Scientist: The target is the probable transcription termination protein NusA from Methanobacteriales: MSIKFNSNEIRYIALFESMTGAMVKDCLVDEDHSKVTYVVKNGDMGLAIGKGGSTVNKVKRAVDKGVEIVEHSDDPTVFIKNLLAPAQLKSIKVLKKESGETIATVTADNTNKRIAIGKDGVNIERAKLLANRQHNISNIILK

The starting minibinder is: MTKAEQVLETFREFNAAAFASFVKIFMRNVPEITPEEGKEIRALAAKIVPLLKREDAGESVEEIERERDKYLRRLAKVMGKVLDRRDRNN

In silico complex, binder last:
């Protein structure tokens, strides 16, 4: 099932793609925290960021929000690693249960768990939403 | 707000490049568009893009703005209709 974007999400994607040339795979707008997260096509991070951050700074001014960029991956393990960057993770296990439900178990030390969780849990909640949308992962469990 | 009004509001601050991208992404991500609607969307975009390019280059006169707004309203109505149909089918 493809992701359905509303017109506001399409607007954010249009601004980003027109400014960067990078292809957007997903877009998550968080009004409560005044942030937008772009999941960009594998290999497009250089286009998204630009020399010295020049391109992403242009995007930030246009959308008047914090901008976060995550590189997409067809490998759910790599995608979860990208979602939780810069946290250093010991292991990532993606397990498909007999129910059809897929979960990810991530192991990290306490310092990196706090990084992965982020302030008020914002980063791990963002990661859960995007992992679900892109890889049908029902949960990310930090151990 | 109606779907047409939401779409029209998103156009409000677009330059030509952002508008062209919006149309491309809309066509890419809304498969419910009929062939007839797709033809109309492309035709309206073909009229809108040159007007936006003239405005981007600093040629901003009342006539260009009025003509641009006319086509944008038509386009927003078509896109809104498509989105309403998508939501009924979901």
């Amino acid at each position: 099932m493809s992701i359905k974007f509303n017109s506001n999400e399409i607007r954010y994607i249009a601004l980003f793609e027109s400014m960067t040339g990078a292809m957007v795979k997903d877009c998550l707008v968080d009004e409560d925290h005044s942030k937008v997260t772009y999941v960009v096509k594998n290999g497009d991070m250089g286009l998204a960021i630009g020399k010295g951050g020049s391109t992403v700074n242009k995007v930030k001014r246009a959308v008047d929000k914090g901008v976060e960029i995550v590189e997409h991956s067809d490998d759910p393990t790599v995608f979860i690693k990208n979602l939780l960057a810069p946290a250093q993770l010991k292991s990532i296990k993606v397990l498909k249960k007999e129910s059809g439900e897929t979960i990810a178990t991530v192991t990290a030390d306490n310092t990196n768990k706090r990084i992965a969780i982020g302030k008020d849990g914002v980063n791990i909640e963002r990661a859960k939403l995007l992992a679900n949308r892109q890889h049908n992962i029902s949960n990310i469990i930090l151990k | 707000m109606t779907k047409a009004e939401q779409v029209l509001e998103t156009f409000r601050e677009f330059n030509a490049a952002a508008f062209a991208s919006f149309v491309k992404i809309f066509m890419r991500n809304v498969p419910e568009i009929t062939p007839e609607e797709g033809k109309e969307i492309r035709a309206l975009a073909a009229k809108i893009v040159p007007l936006l390019k003239r405005e981007d280059a600093g040629e901003s006169v009342e006539e260009i703005e009025r003509e641009r707004d006319k086509y944008l309203r038509r386009l927003a109505k078509v896109m809104g209709k498509v989105l309403d149909r998508r939501d009924r089918n979901n």

Colleague: All structures, and every verdict on whether binding rises, falls or holds, are computed rather than measured.

Scientist: The first step makes A18E and R28P in the binder's helix 2. A18 grazes target A14, L15 and S18, while R28 forms a salt bridge with target E17 and rests against M23. Does the variant bind more or less avidly?

Colleague: Far less avidly, the prediction says, and no reliable pose emerges. Proline probably disrupts the helix as well as removing the salt bridge, and glutamate may crowd the interface, but their effects can't be separated. The starting design remains the reference, meaning the best so far.

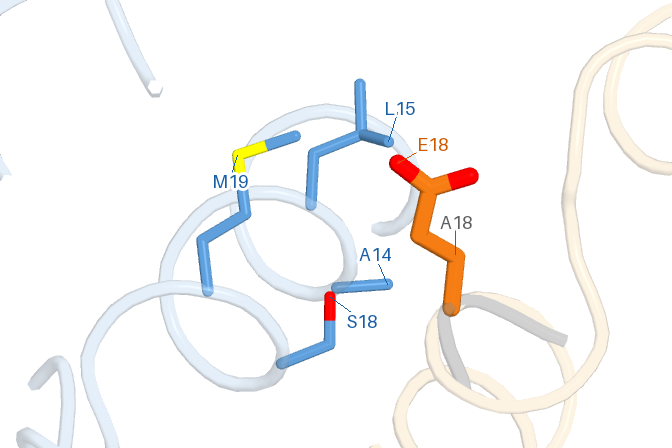
A18E, overlaid on the earlier pose near target A14, L15, S18 and M19, with the old side chain gray, the new one orange and target residues blue. These views use one predicted model apiece and draw its polar contacts as dashes; the text counts only contacts that most of the models share.

Scientist: Binder M27, in helix 2, has no lasting contact with the target. Does M27F strengthen the binder's hold?

Colleague: Yes, predicted binding strengthens greatly, and this becomes the reference. F27 has no lasting contact either, but binder N29 gains hydrogen bonds to the backbone of target I3 and F5. The ring may improve packing within the binder and so position the helix better.

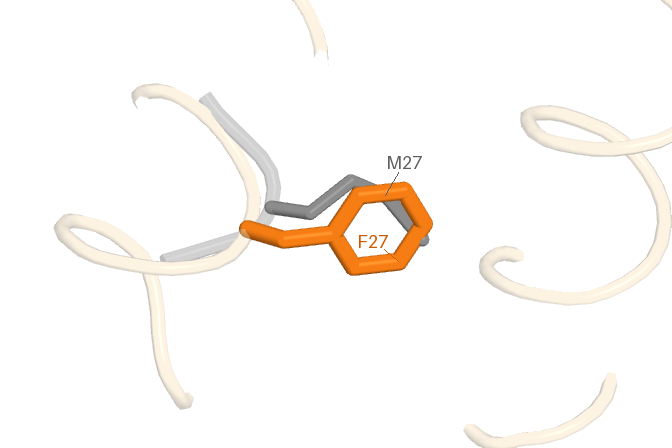
M27F, with no target residue near enough to draw.

Scientist: Binder I25, in helix 2, lies against target I10, I13, A14 and E17. Suppose I claim that I25V binds about as well as the reference. True or false?

Colleague: False; it is predicted to bind better, so V25 is carried forward. Valine touches just target I10 and I13. Binder S21 now meets target S18, though binder N29 loses its new hydrogen bonds. Perhaps the smaller side chain lets the helix settle more comfortably.

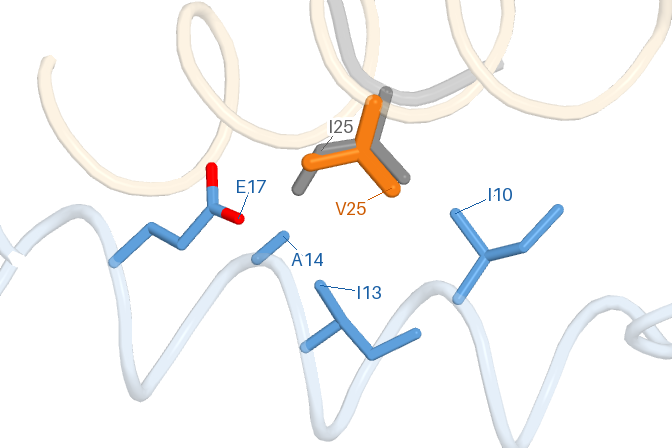
I25V beside target I10, I13, A14 and E17.

Scientist: Binder F22, also in helix 2, sits against target I10, R11 and A14. After F22T, is binding tighter or looser?

Colleague: Far looser in the prediction, with no trustworthy pose. Small, polar threonine probably cannot cover the largely nonpolar patch under the ring. F22 stays.

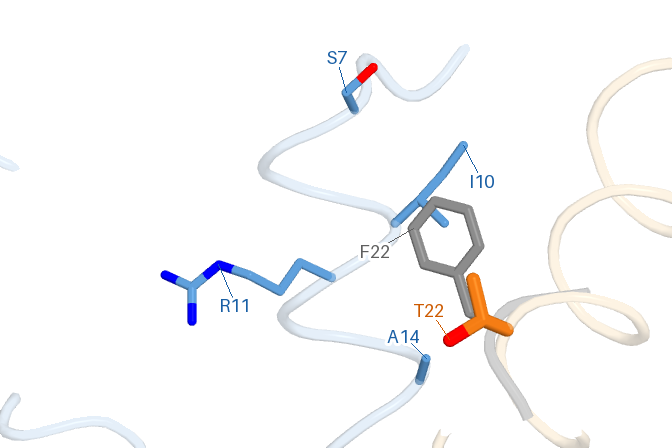
F22T beside target S7, I10, R11 and A14.

Scientist: In the reference, binder R28 pairs with target E17, touches M23 and hydrogen-bonds to the backbone of V24. Does R28V strengthen binding?

Colleague: No, computed binding gets much weaker, so R28 stays. Valine keeps no stable contact, presumably because it lacks both the reach and the positive charge.

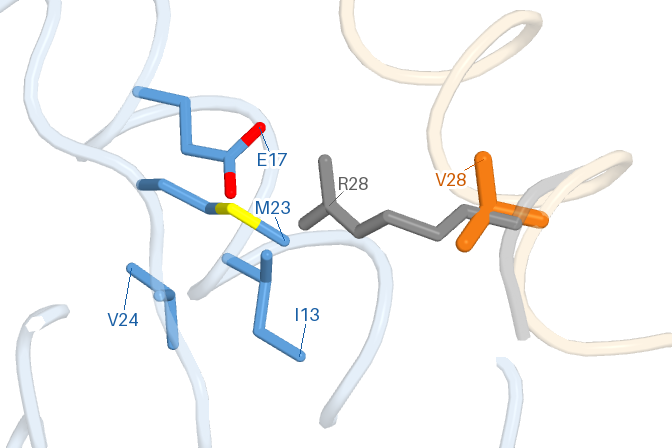
R28V beside target I13, E17, M23 and V24.

Scientist: Binder K24, in helix 2, also forms a salt bridge with target E17. Is it true that K24R binds about as well as the reference?

Colleague: True, they are predicted to bind about equally. Arginine keeps the salt bridge, suggesting that either positive side chain serves. The reference keeps K24.

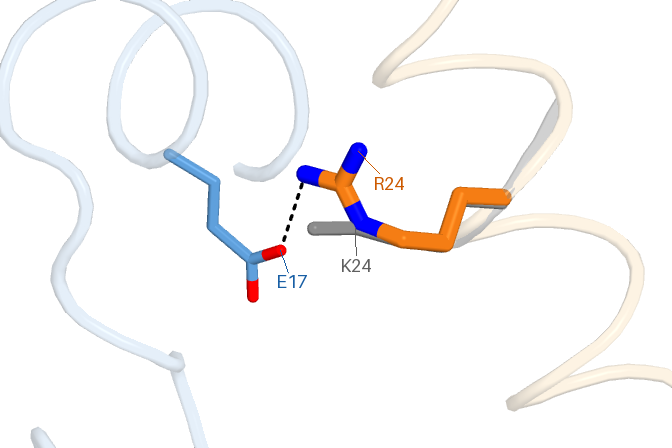
K24R beside target E17.

Scientist: This step combines R28M and R86D. Binder R28 engages target E17, M23 and V24, while R86, in helix 4, leans on target K4 and hydrogen-bonds to the backbone of F5. Is binding more or less avid?

Colleague: It is expected to be far less avid, and the binder cannot be placed with confidence. Both substitutions remove positive, hydrogen-bond-donating side chains, which plausibly costs two anchors, though neither one's share is isolated. Both are dropped.

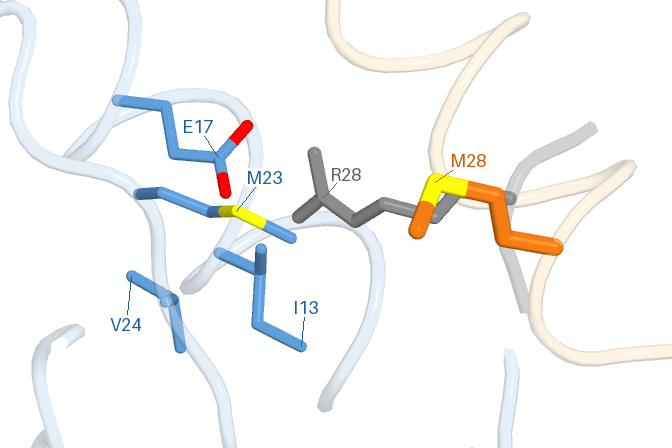
R28M beside target I13, E17, M23 and V24.

Scientist: Binder F22 covers target I10, R11 and A14, and binder V25 meets target I10 and I13. Do F22I and V25L together strengthen the hold?

Colleague: No, modelled binding is far weaker, with no dependable pose, and neither is kept. Both side chains remain hydrophobic, so shape probably matters at one or both positions.

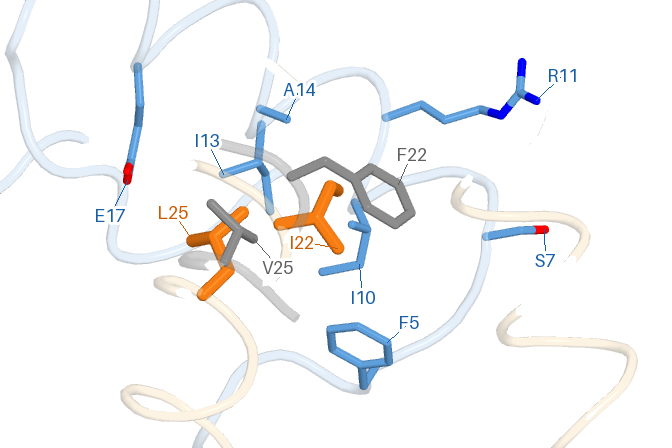
F22I and V25L near target F5, I10, R11, I13 and A14.

Scientist: Binder A17, in helix 2, only brushes target S18. True or false: A17T and the reference bind about equally?

Colleague: True, as predicted binding goes. Threonine rests against target S18, and binder V25 picks up target A14, but these small contacts apparently add little. A17 stays.

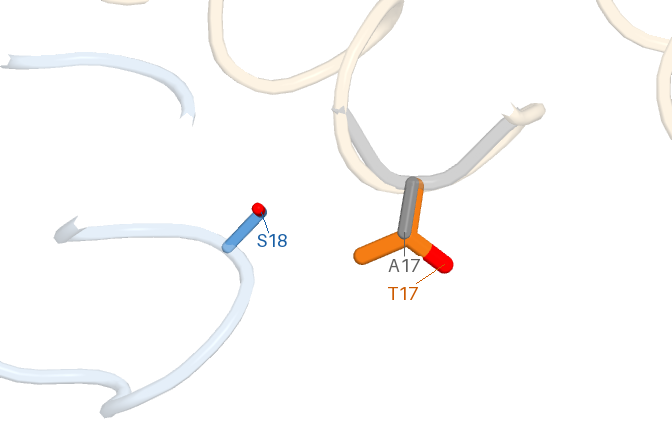
A17T beside target S18.

Scientist: Binder R86 touches target K4 and bonds to the F5 backbone. After R86E, does the binder hold on more or less avidly?

Colleague: Less avidly, by the prediction, so R86 stays. Glutamate forms a salt bridge with target K4, and binder Q6 gains a hydrogen bond to target S7. These seemingly don't repay the loss of arginine's packing and its backbone hydrogen bond.

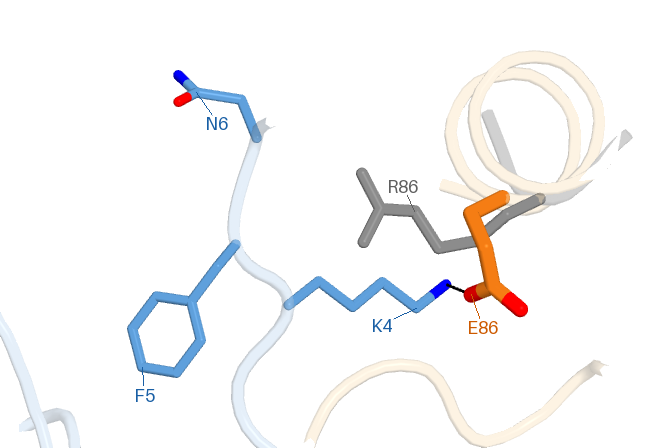
R86E beside target K4, F5 and N6.

Scientist: Now take F22W with N29Q, both in helix 2. Binder F22 lies on target I10, R11 and A14, and binder N29 on target F5. Does the pair strengthen binding?

Colleague: No, predicted binding falls sharply, and the pair is discarded. Both new residues keep those partners. Binder S21 gains a hydrogen bond to the backbone of target A14, which binder V25 also touches, while binder F14 loses target L15. The contacts don't explain so large a drop; extra bulk at either position might strain the fit.

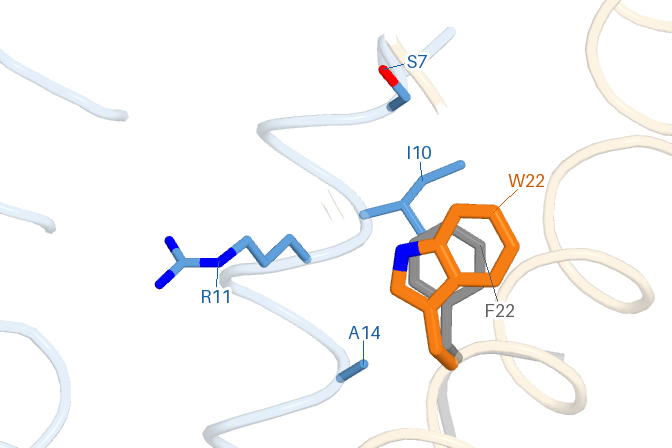
F22W beside target S7, I10, R11 and A14.

Scientist: Binder Q6, in helix 1, hardly reaches target S7. My claim is that Q6S leaves binding about the same. True?

Colleague: True, according to the prediction. Serine also just skims target S7, so this position probably contributes little. Q6 stays.

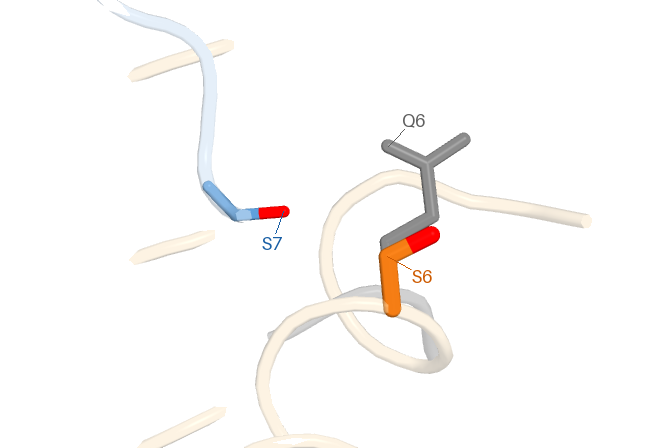
Q6S beside target S7.

Scientist: Its neighbour, binder V7, also grazes target S7. After V7Q, is binding tighter or looser?

Colleague: Looser, as computed, so V7 stays. Glutamine does hydrogen-bond to target S7, so the contacts alone don't account for this. Valine may help the binder's own packing.

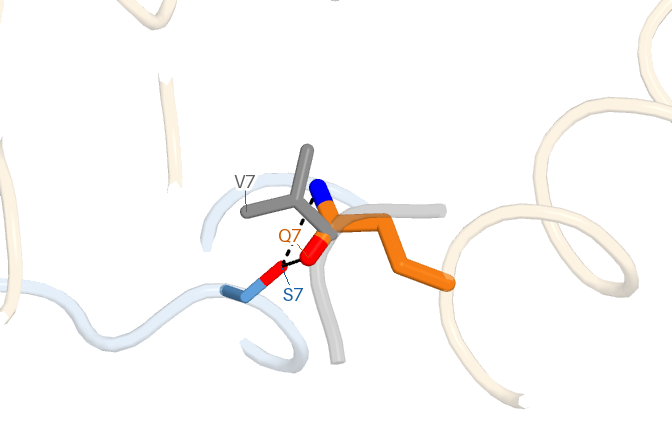
V7Q beside target S7.

Scientist: Back to binder F22, over target I10, R11 and A14. Does F22Y strengthen the hold?

Colleague: No, predicted binding stays roughly where it is. Tyrosine touches the same residues, presumably because it keeps the six-membered ring and its hydroxyl finds room. The reference keeps F22.

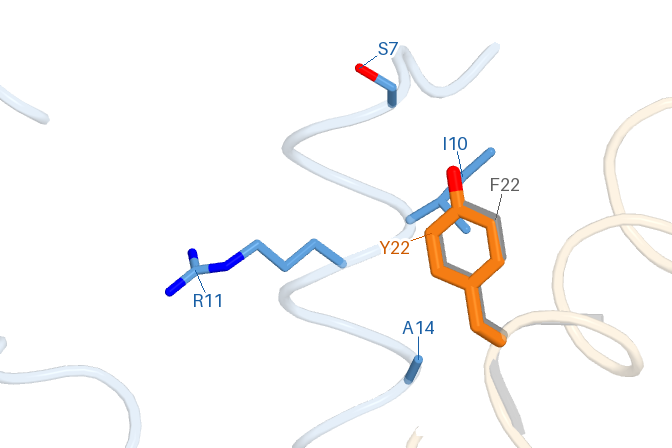
F22Y beside target S7, I10, R11 and A14.

Scientist: Binder F14, in a loop, rests on target R11 and L15, and binder V25 on target I10 and I13. True or false: F14V with V25Q binds about like the reference?

Colleague: False; it is predicted to bind far worse and is dropped. Binder V14 has no stable contact, while Q25 touches target I13 and A14 and hydrogen-bonds to E17. Binder S21 trades target S18 for a hydrogen bond to the A14 backbone, and binder F22 loses target A14. Lost hydrophobic cover is a likely cause, through either substitution or both.

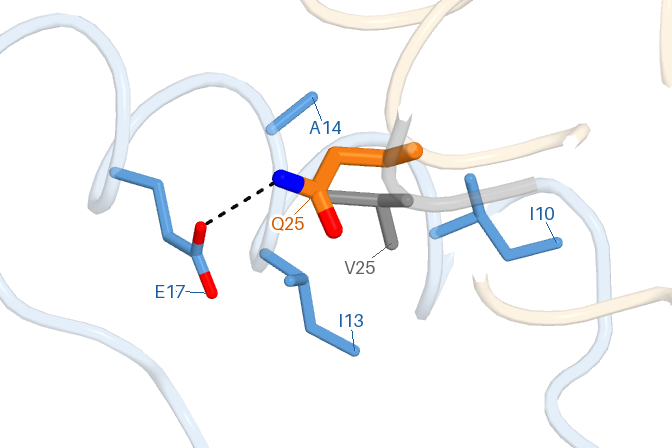
V25Q beside target I10, I13, A14 and E17.

Scientist: R86N replaces the binder arginine that meets target K4 and the F5 backbone. Is binding more or less avid?

Colleague: Less avid, the prediction suggests. Asparagine keeps no firm contact, probably being too short, and a new hydrogen bond from binder Q6 to target S7 doesn't compensate. R86 stays.

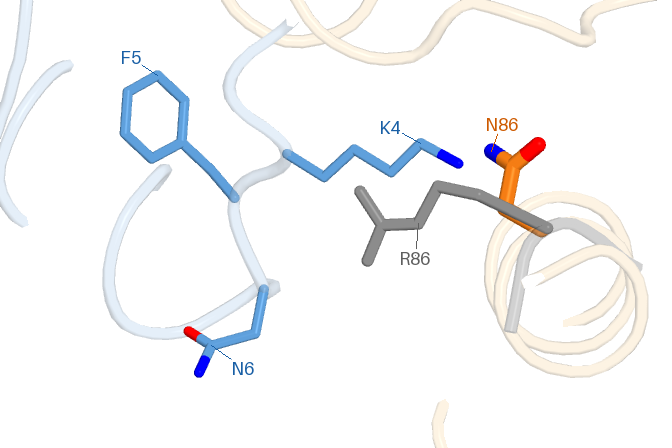
R86N beside target K4, F5 and N6.

Scientist: Binder T10, in helix 1, lies against target S7 and R11, while binder P31, in a loop, has no lasting target contact. Do T10I and P31K strengthen binding?

Colleague: Yes, predicted binding strengthens, and both enter the reference. Binder I10 keeps the same partners, K31 still makes no lasting contact, and binder N29 regains its hydrogen bonds to the backbone of target I3 and F5. Isoleucine may suit the nonpolar stem of target R11, or replacing proline may let the loop adjust near N29. Neither can take sole credit.

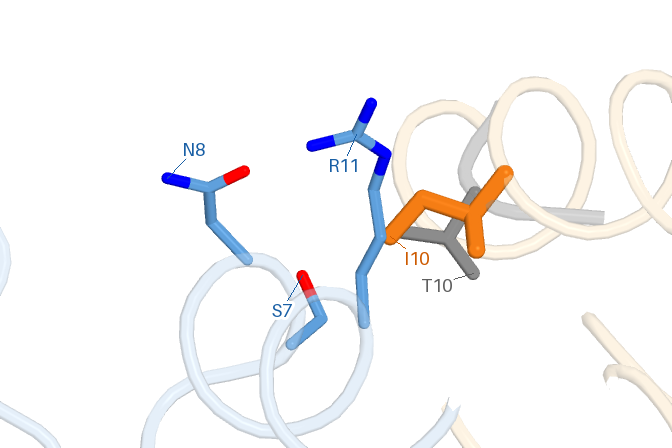
T10I beside target S7, N8 and R11.

Scientist: Binder F22 still covers target I10, R11 and A14. Is it true that F22L binds about as well as this reference?

Colleague: False; it is expected to bind far worse, so F22 stays. Leucine keeps target I10 and A14 but misses R11. Binder V25 also loses target I10, and binder N29 its backbone hydrogen bonds. A flat ring seems to seat the helix in a way that leucine cannot.

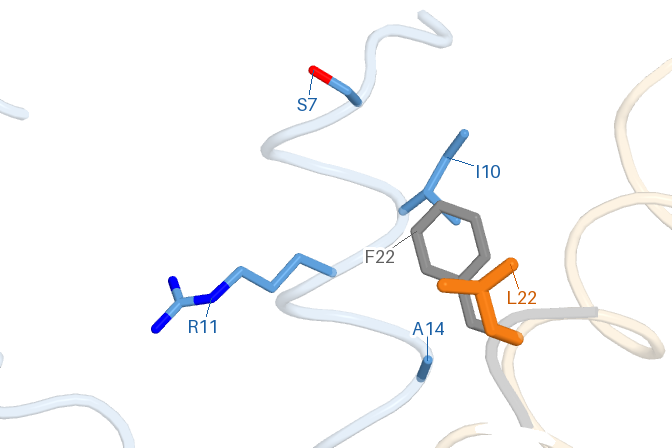
F22L beside target S7, I10, R11 and A14.

Scientist: Which design is best overall?

Colleague: The one carrying T10I, I25V, M27F and P31K. It is predicted to bind far better than the start, with a confidently modelled interface: MTKAEQVLEIFREFNAAAFASFVKVFFRNVKEITPEEGKEIRALAAKIVPLLKREDAGESVEEIERERDKYLRRLAKVMGKVLDRRDRNN

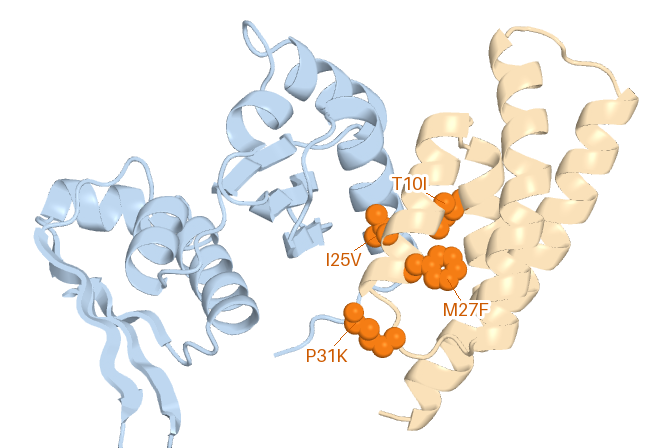
The final complex, with the target pale blue, the binder pale orange and the side chains changed from the start as orange spheres.

Scientist: So what does this target want from a binder?

Colleague: The predictions favor a helix laid across target I10, R11, I13 and A14, with phenylalanine or tyrosine at binder position 22 and a compact valine at 25. They favor arginine at 28 to reach target E17 and M23, lysine or arginine at 24, and arginine at 86 for target K4 and the F5 backbone. Binder F14 covers target R11 and L15, and binder N29 bonds to the backbone of target I3 and F5, though neither is varied alone. Phenylalanine at 27 helps without steady target contact, and isoleucine at 10 with lysine at 31 helps as a pair.

They disfavor losing the ring at binder position 22, shortening the arginines at 28 and 86, reversing the charge at 86, and putting glutamine at 7. An added hydrogen bond or salt bridge is no guarantee either, since several variants gain one and are still predicted to bind more weakly.